# Substitutions in a minibinder against a response regulatory domain-containing protein

The target was a response regulatory domain-containing protein from Alphaproteobacteria.

Target sequence: MTLMPETIDHSGELSGKRIMLLEDEVLIAIDLAYAFEDAGAVAVTANSCDEALEEIEQGLPDAAVLDVNLGRGETCRPVAQKLRELGVPFFLHSGDFDRQGELINELGAKIIPKPTPAHRLVAAVVDLFDD

Starting binder sequence: QDSKKEKWLRYMRQLVEELRDALPSKGKFIYYAGISPERLRKIVERLKDEARKFLPEDDDEIRRILKELEEVVEELARHQAQ

The predicted pose of the binder on its target:
Amino acid sequence: MTLMPETIDHSGELSGKRIMLLEDEVLIAIDLAYAFEDAGAVAVTANSCDEALEEIEQGLPDAAVLDVNLGRGETCRPVAQKLRELGVPFFLHSGDFDRQGELINELGAKIIPKPTPAHRLVAAVVDLFDD
Amino acid sequence: QDSKKEKWLRYMRQLVEELRDALPSKGKFIYYAGISPERLRKIVERLKDEARKFLPEDDDEIRRILKELEEVVEELARHQAQ
């Protein structure tokens, strides 16, 4: 007896995926989280590197979107380095290429400029899993 | 390790502070990555739904912060109308 494929049981392209969102502005983090949840993901938000590293300890994400500049001199570097060690793909979400260019080149990840509508970030992450 | 309630409240307090910092913009759209007042109201309703599903119903702290959030959102909407 064959049931319909789980596409009926799934609500989006990221169903079953755990996506980390590192963003220091809470409204932006929530807006992104809801867009990823509407695509079927489990969104894990953090607004500092310490929170992000703590969440990674609780469960490995399948992918991440990392704001490069987190305020007060903090960058996403510790989180990006940890995710690279763990083999987790990530995008850099950056509004200031020129000020962070050396860090961005060091990390070598794909870059999504700010501002970008949340649905475009969702689409970029979906493409990570289509390869 | 913070409880689920404590983490949620911390996020809500930060959100209220961010929105209050945006409040002096007279007659202007708020500048959180182009998030419209309509989108902001939808976000608030979804946060209220989350509190109902996952947090204690009769908690004074939750009730108070949600009331603050609604009030600041409506004040931002009034500034947009000017």
């Amino acid at each position: 007896m064959t049931l319909m494929p789980e596409t009926i049981d799934h609500s989006g392209e990221l169903s079953g995926k755990r996506i980390m969102l590192l963003e220091d502005e809470v409204l932006i983090a929530i807006d992104l989280a809801y867009a990823f949840e509407d695509a079927g993901a489990v969104a894990v938000t953090a607004n500092s590197c310490d929170e992000a590293l703590e969440e990674i300890e609780q469960g490995l994400p399948d992918a991440a979107v990392l704001d490069v500049n987190l305020g007060r001199g903090e960058t996403c570097r510790p989180v990006a380095q940890k995710l690279r060690e763990l083999g987790v793909p990530f995008f850099l979400h950056s509004g200031d290429f020129d000020r962070q260019g050396e860090l961005i080149n060091e990390l070598g990840a794909k870059i999504i400029p700010k501002p970008t509508p949340a649905h475009r970030l969702v689409a970029a992450v979906v493409d990570l899993f289509d390869d | 390790q913070d409880s689920k309630k404590e983490k949620w409240l911390r996020y809500m307090r930060q959100l209220v502070e961010e929105l209050r910092d945006a409040l002096p913009s007279k007659g202007k759209f708020i500048y959180y990555a182009g998030i419209s007042p309509e989108r902001l109201r939808k976000i608030v309703e979804r946060l209220k739904d989350e509190a109902r599903k996952f947090l204690p119903e009769d908690d004074d702290e939750i009730r108070r912060i949600l009331k603050e959030l609604e009030e600041v959102v409506e004040e931002l909407a009034r500034h947009q109308a000017q």

All structures and binding outcomes below were predicted computationally, and none was measured in an experiment.

## 1. p.Glu18Thr and p.Leu47Gln

In the starting binder, the first reference, Glu18 hydrogen-bonded to the backbone of target Val26 and Leu27 but lay near the like-charged Glu25. Binder Leu47 rested against target Ile30. Replacing both was predicted to leave binding about the same, and the reference stayed.

Thr18 only grazed target Val26, while Gln47 packed against and hydrogen-bonded to target Tyr34. Binder Lys7 and Arg10 gained hydrogen bonds to target Thr45 and Asn47, respectively, so gains may have offset losses.

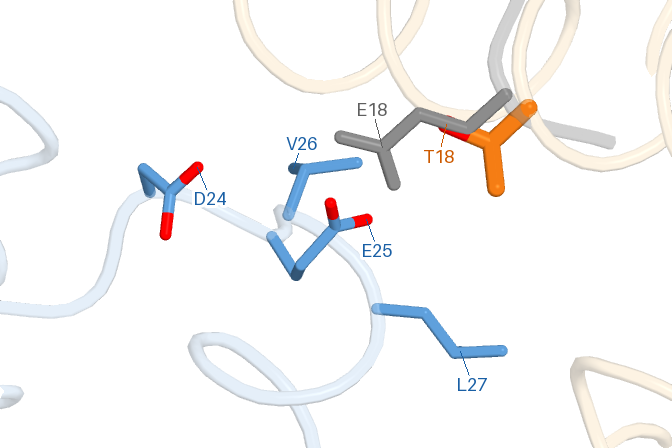
The p.Glu18Thr substitution, with the old side chain in gray, the new one in orange, and target Asp24, Glu25, Val26 and Leu27 in blue. These views use one predicted model apiece and draw its polar contacts as dashes; the description keeps to bonds found in a majority of the models.

## 2. p.Gln1Ser and p.Gly34Ser

Binder Gln1 and Gly34 were loop residues with no lasting target contact. The variant was level with the reference by the score and was not kept. Ser1 remained free and Ser34 merely brushed target Pro115, probably too little to matter.

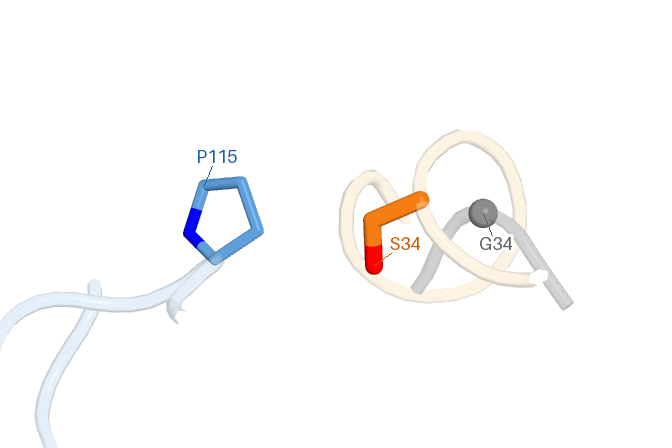
The p.Gly34Ser substitution beside target Pro115.

## 3. p.Arg46Gln

Arg46, in binder helix 3, lay against target Tyr34 and formed salt bridges with Glu37 and Asp38. Glutamine was predicted to be harmless, though it was not adopted. It lost both bridges but kept the contact with target Tyr34, which binder Leu47 now also touched. The positive charge therefore appeared dispensable.

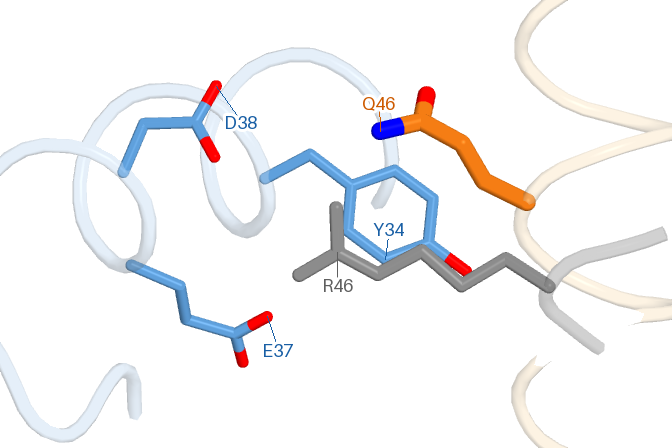
The p.Arg46Gln substitution with target Tyr34, Glu37 and Asp38.

## 4. p.Leu19Ala and p.Arg46Ala

Leu19, in binder helix 1, only skimmed target Leu27, whereas binder Arg46 engaged target Tyr34, Glu37 and Asp38. The double alanine variant was predicted to bind far worse and was discarded.

Ala19 made no stable contact. Ala46 still touched target Tyr34 but formed no salt bridges, and binder Glu50 lost its hold on that tyrosine. A new bridge from binder Arg39 to target Asp38 evidently did not compensate. Either truncation could have removed supporting packing, and their effects could not be separated.

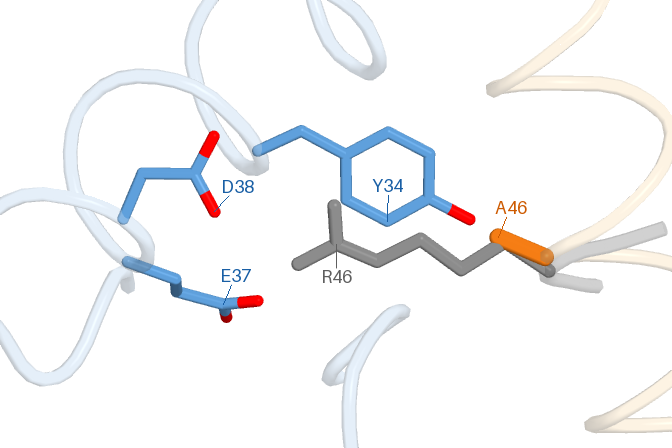
The p.Arg46Ala substitution with target Tyr34, Glu37 and Asp38.

## 5. p.Glu18Asn and p.Tyr32His

Binder Glu18 bonded to the backbone of target Val26 and Leu27, and Tyr32, in binder helix 2, leaned on Leu27. Predicted binding hardly changed, and the reference stood. Asn18 barely reached target Glu25 and Val26, and His32 grazed Pro115. Binder Ile30 now met target Leu27, perhaps replacing the cover that the tyrosine had provided.

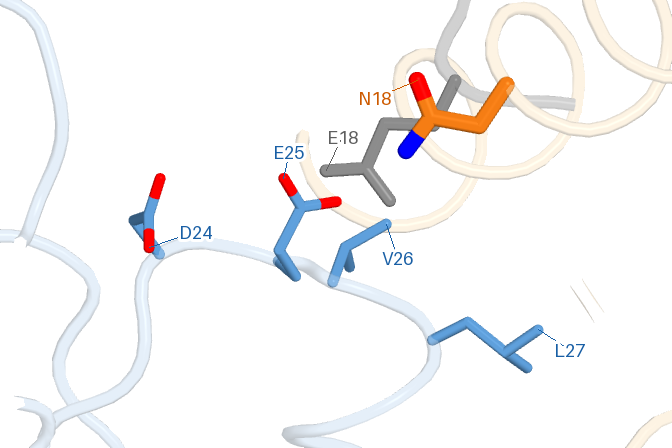
The p.Glu18Asn substitution near target Asp24, Glu25, Val26 and Leu27.

## 6. p.Ile35Asp and p.Leu40Ile

The binder's loop residue Ile35 touched target Leu27 and Asp31, and its Leu40, in helix 3, also touched Leu27. The variant scored about the same as the reference and was set aside. Asp35 made no lasting contact, while Ile40 preserved the packing on target Leu27. New contacts from binder Tyr31 to target Pro115 and binder Tyr32 to target Ile28 may have balanced the loss.

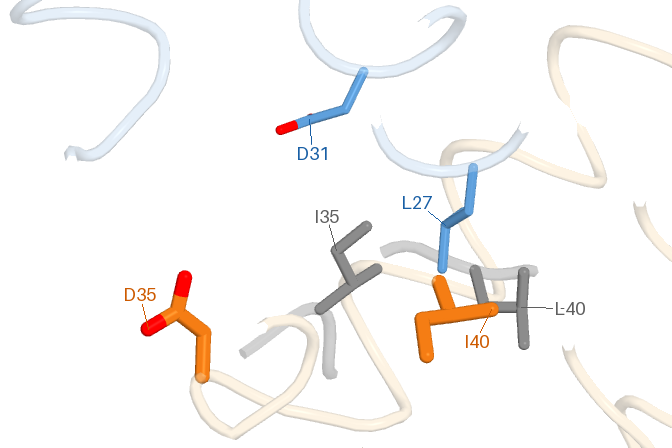
The p.Leu40Ile and p.Ile35Asp substitutions with target Leu27 and Asp31.

## 7. p.Leu15Phe and p.Tyr32Asp

Leu15, in binder helix 1, covered target Val26 and Leu27, and binder Tyr32 also met Leu27. The pair was predicted to be neutral and was not carried forward.

The larger Phe15 kept both contacts and reached target Ile30, whereas Asp32 only brushed Pro115. Among other changes, binder Ile30 settled against target Leu27. Extra hydrophobic contact did not yield a net gain here, although opposing effects could have cancelled.

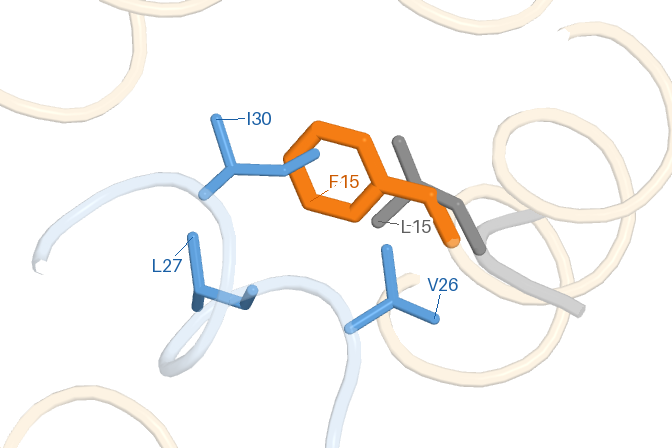
The p.Leu15Phe substitution with target Val26, Leu27 and Ile30.

## 8. p.Ile43Arg

Ile43, in binder helix 3, sat against target Asp31 and Tyr34. Arginine was predicted to weaken binding greatly and was rejected. The variant could not be placed reliably on the target, so no new contacts could be assigned. A long, charged side chain probably did not fit a site suited to compact, nonpolar isoleucine, despite the acidic residues nearby.

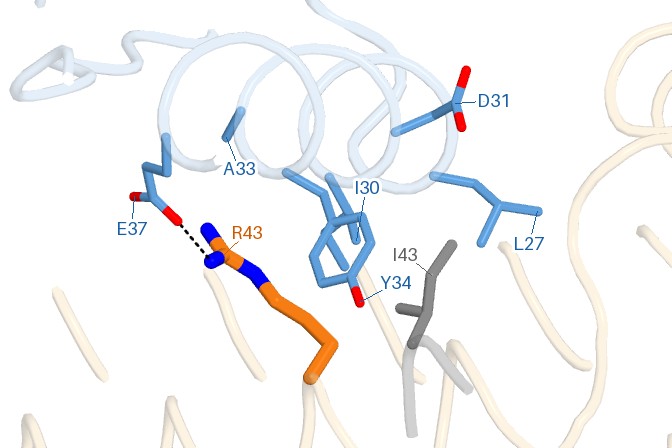
The p.Ile43Arg substitution with target Leu27, Ile30, Asp31, Ala33, Tyr34 and Glu37.

## 9. p.Arg46Ile

This substitution again removed the binder arginine that contacted target Tyr34, Glu37 and Asp38. The variant was far inferior by the score, and the reference remained.

Ile46 touched target Tyr34, but the salt bridges vanished and binder Glu50 no longer packed on that ring. Because glutamine had lost the same bridges harmlessly, charge alone was an unlikely explanation. This position may need a long, flexible side chain with a polar end, which β-branched isoleucine lacks.

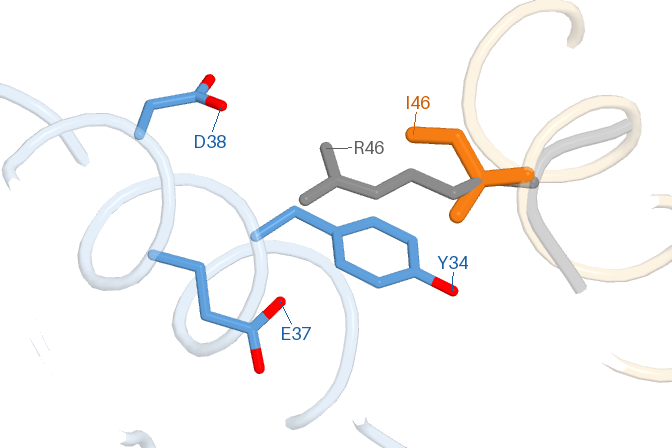
The p.Arg46Ile substitution with target Tyr34, Glu37 and Asp38.

## 10. p.Ala33Tyr

Ala33, in binder helix 2, contacted only target Ile28. Tyrosine was predicted to strengthen binding, and this variant became the reference. Tyr33 kept the contact with target Ile28 and extended to Lys114 in a target loop. The ring probably helped by covering surface that a methyl group could not reach.

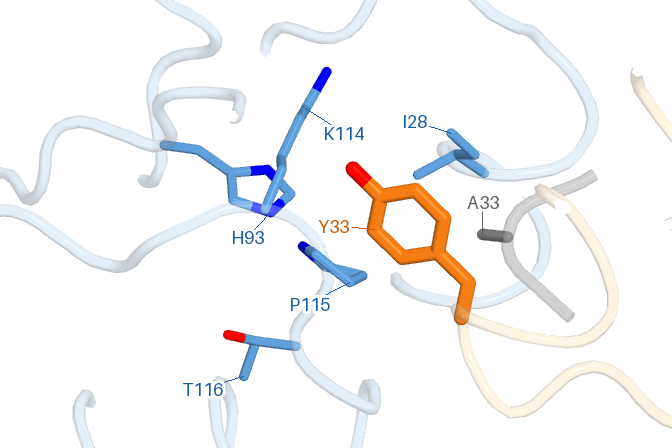
The p.Ala33Tyr substitution with target Ile28, His93, Lys114, Pro115 and Thr116.

## 11. p.Tyr32Ala and p.Leu47Phe

In the new reference, binder Tyr32 rested on target Pro115 and binder Leu47 on target Ile30. The variant was predicted to bind better, so both substitutions joined p.Ala33Tyr in the reference.

Ala32 still contacted target Pro115. Phe47 packed against both Ile30 and Tyr34 of the target, with a backbone hydrogen bond to the latter. Fuller aromatic packing along the target helix was a plausible cause, but neither substitution was tested alone.

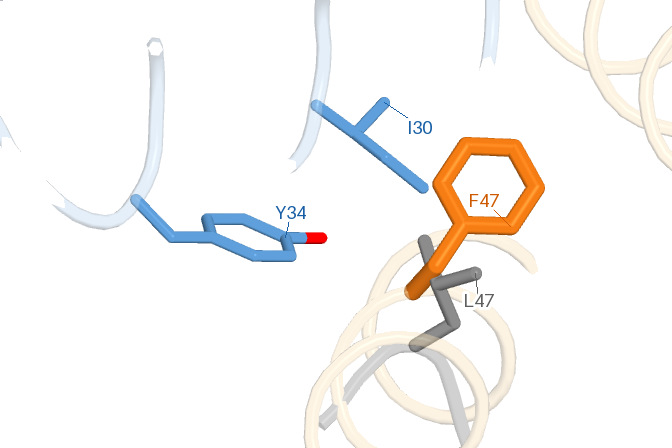
The p.Leu47Phe substitution with target Ile30 and Tyr34.

## 12. p.Tyr11Met

Tyr11, in binder helix 1, packed against target Val26 and Asn47 and hydrogen-bonded to Thr45 and Asn47. Methionine was predicted to be harmless but was not retained. It kept only the contact with target Val26, suggesting that the hydrogen bonds added little, as is common when water can form equivalent ones.

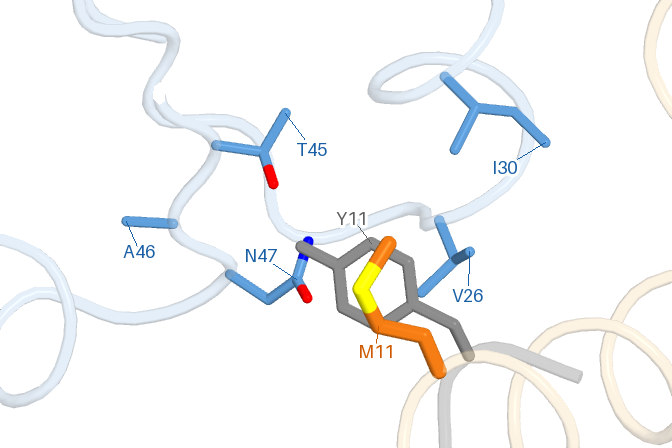
The p.Tyr11Met substitution with target Val26, Ile30, Thr45, Ala46 and Asn47.

## 13. p.Arg46His and p.Phe47His

Binder Arg46 and Phe47 both lay against target Tyr34, the former also pairing with Glu37 and Asp38 and the latter touching Ile30. Two histidines were predicted to be very harmful and were dropped.

His46 had no stable contact, His47 kept only target Ile30, and binder Ile43 lost target Asp31. Losing both contacts with target Tyr34 was a likely cause, even though binder Arg39 now touched the ring. Each histidine's share remained unknown.

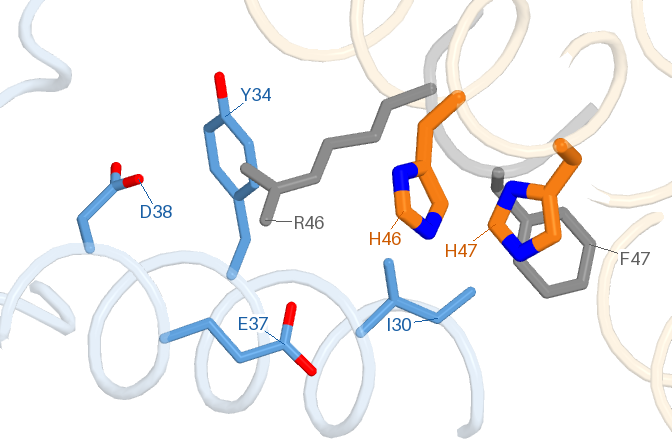
The p.Arg46His and p.Phe47His substitutions with target Ile30, Tyr34, Glu37 and Asp38.

## 14. p.Leu15Ala

Binder Leu15 spanned target Val26 and Leu27. Alanine was predicted to weaken binding, so leucine stayed.

Ala15 reached only target Leu27. Binder Tyr33, Leu40 and Ile43 lost contact with target Pro115, Leu27 and Asp31, respectively, although binder Tyr11 and Leu19 gained some packing. Since phenylalanine had been tolerated in variant 7, the position appeared to need hydrophobic bulk.

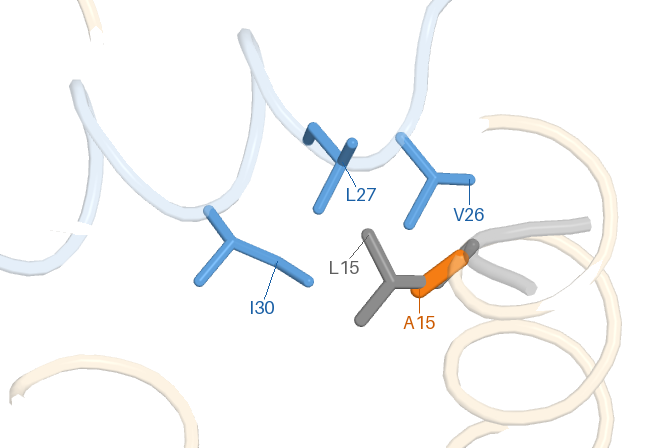
The p.Leu15Ala substitution with target Val26, Leu27 and Ile30.

## 15. p.Phe29Leu and p.Phe54Tyr

Phe29, in binder helix 2, touched target Ile28, while Phe54, in helix 3, had no regular partner on the target. Predicted binding was essentially unchanged, and the reference was kept. Neither new residue held a target contact, and binder Tyr33 lost target Pro115 while binder Arg10 gained a hydrogen bond to target Asn47. The packing of Phe29 thus seemed nonessential.

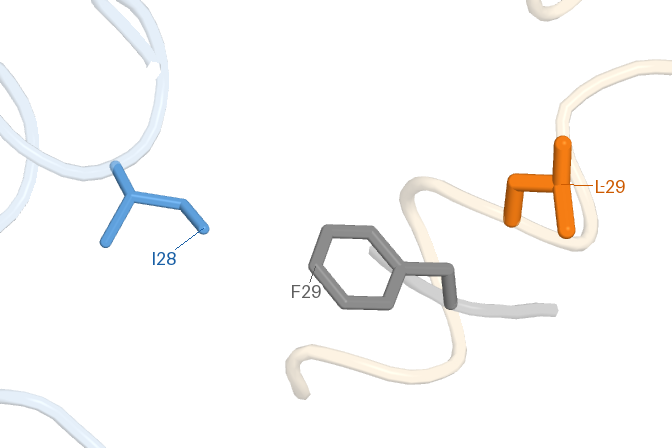
The p.Phe29Leu substitution beside target Ile28.

## 16. p.Gly34Ser

Gly34, in the loop after binder helix 2, still had no lasting target contact. The serine variant was inferior by the score and was not adopted.

Ser34 made no stable contact either, but the binder shifted on the target. Binder Ile30 and Tyr33 lost target Leu27 and Ile28, respectively, and binder Tyr31 took up both. Serine had been tolerated in variant 2, so glycine's backbone freedom may have mattered only after other positions, including its neighbors 32 and 33, had changed.

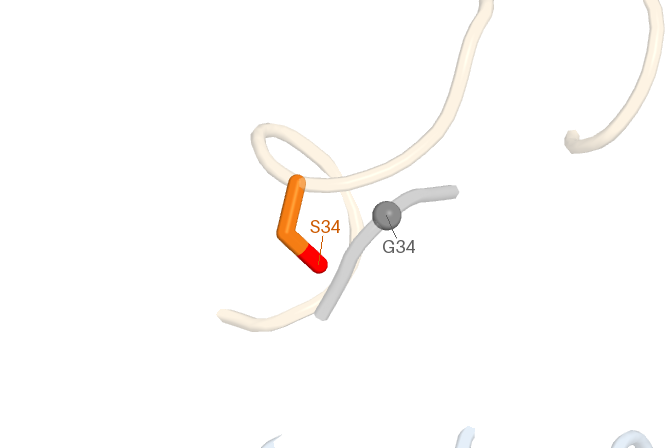
The p.Gly34Ser substitution, with the old binder laid onto the new pose and no target residue close enough to be drawn.

## 17. p.Glu50Asp and p.Glu57Asp

Glu50, in binder helix 3, by now only grazed target Tyr34, and the binder's loop residue Glu57 had no stable target contact. Shortening both was predicted to be neutral, and the reference stood. Asp50 hydrogen-bonded to target Tyr34, but binder Phe47 lost its packing on that ring, possibly an even exchange.

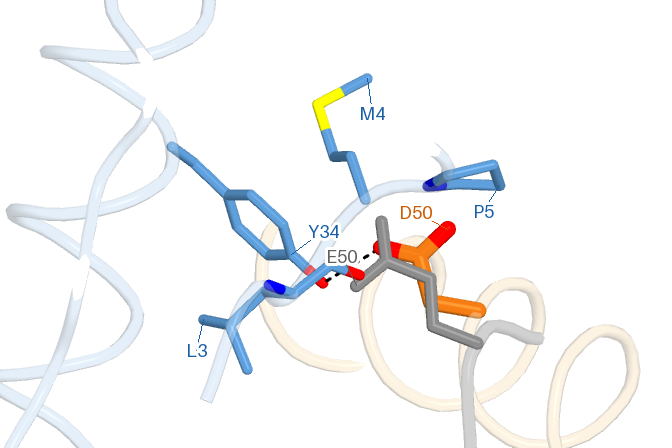
The p.Glu50Asp substitution with target Leu3, Met4, Pro5 and Tyr34.

## The final design and what the target favors

Variant 11, carrying p.Tyr32Ala, p.Ala33Tyr and p.Leu47Phe, was the best design overall. It was predicted to bind better than the starting binder, and its interface was modelled with confidence.

Final binder sequence: QDSKKEKWLRYMRQLVEELRDALPSKGKFIYAYGISPERLRKIVERFKDEARKFLPEDDDEIRRILKELEEVVEELARHQAQ

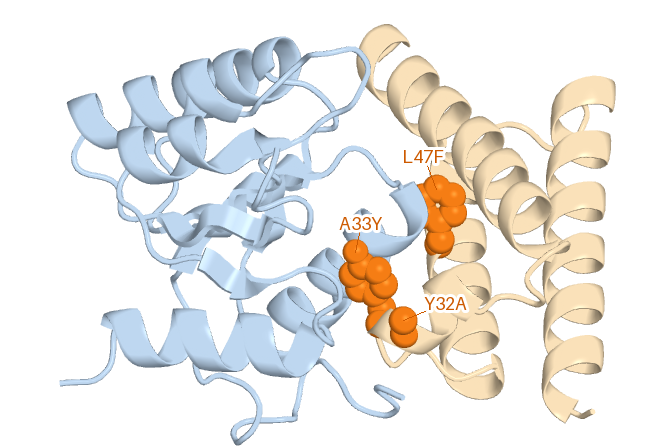
The whole final complex, with the target in pale blue, the binder in pale orange and the side chains that differ from the start as orange spheres.

The predictions favored a binder that covered the target's hydrophobic stretch of Val26, Leu27, Ile28, Ile30 and Tyr34. On the binder, that meant a bulky nonpolar residue at 15, a compact nonpolar one such as isoleucine at 43, and tyrosine at 33, reaching from target Ile28 to the loop holding Lys114 and Pro115. Phenylalanine at 47 was favored together with alanine at 32. Position 46 suited a long polar side chain, either arginine or glutamine, against target Tyr34. The hydrogen bonds of binder Tyr11 and Glu18 appeared more replaceable.

The predictions argued against arginine at binder position 43, isoleucine at 46, alanine at 15 and, in the final background, serine at 34. They also disfavored paired alanines at 19 and 46 and paired histidines at 46 and 47. Overall, side-chain fit along the target helix seemed to matter more than any single salt bridge or hydrogen bond.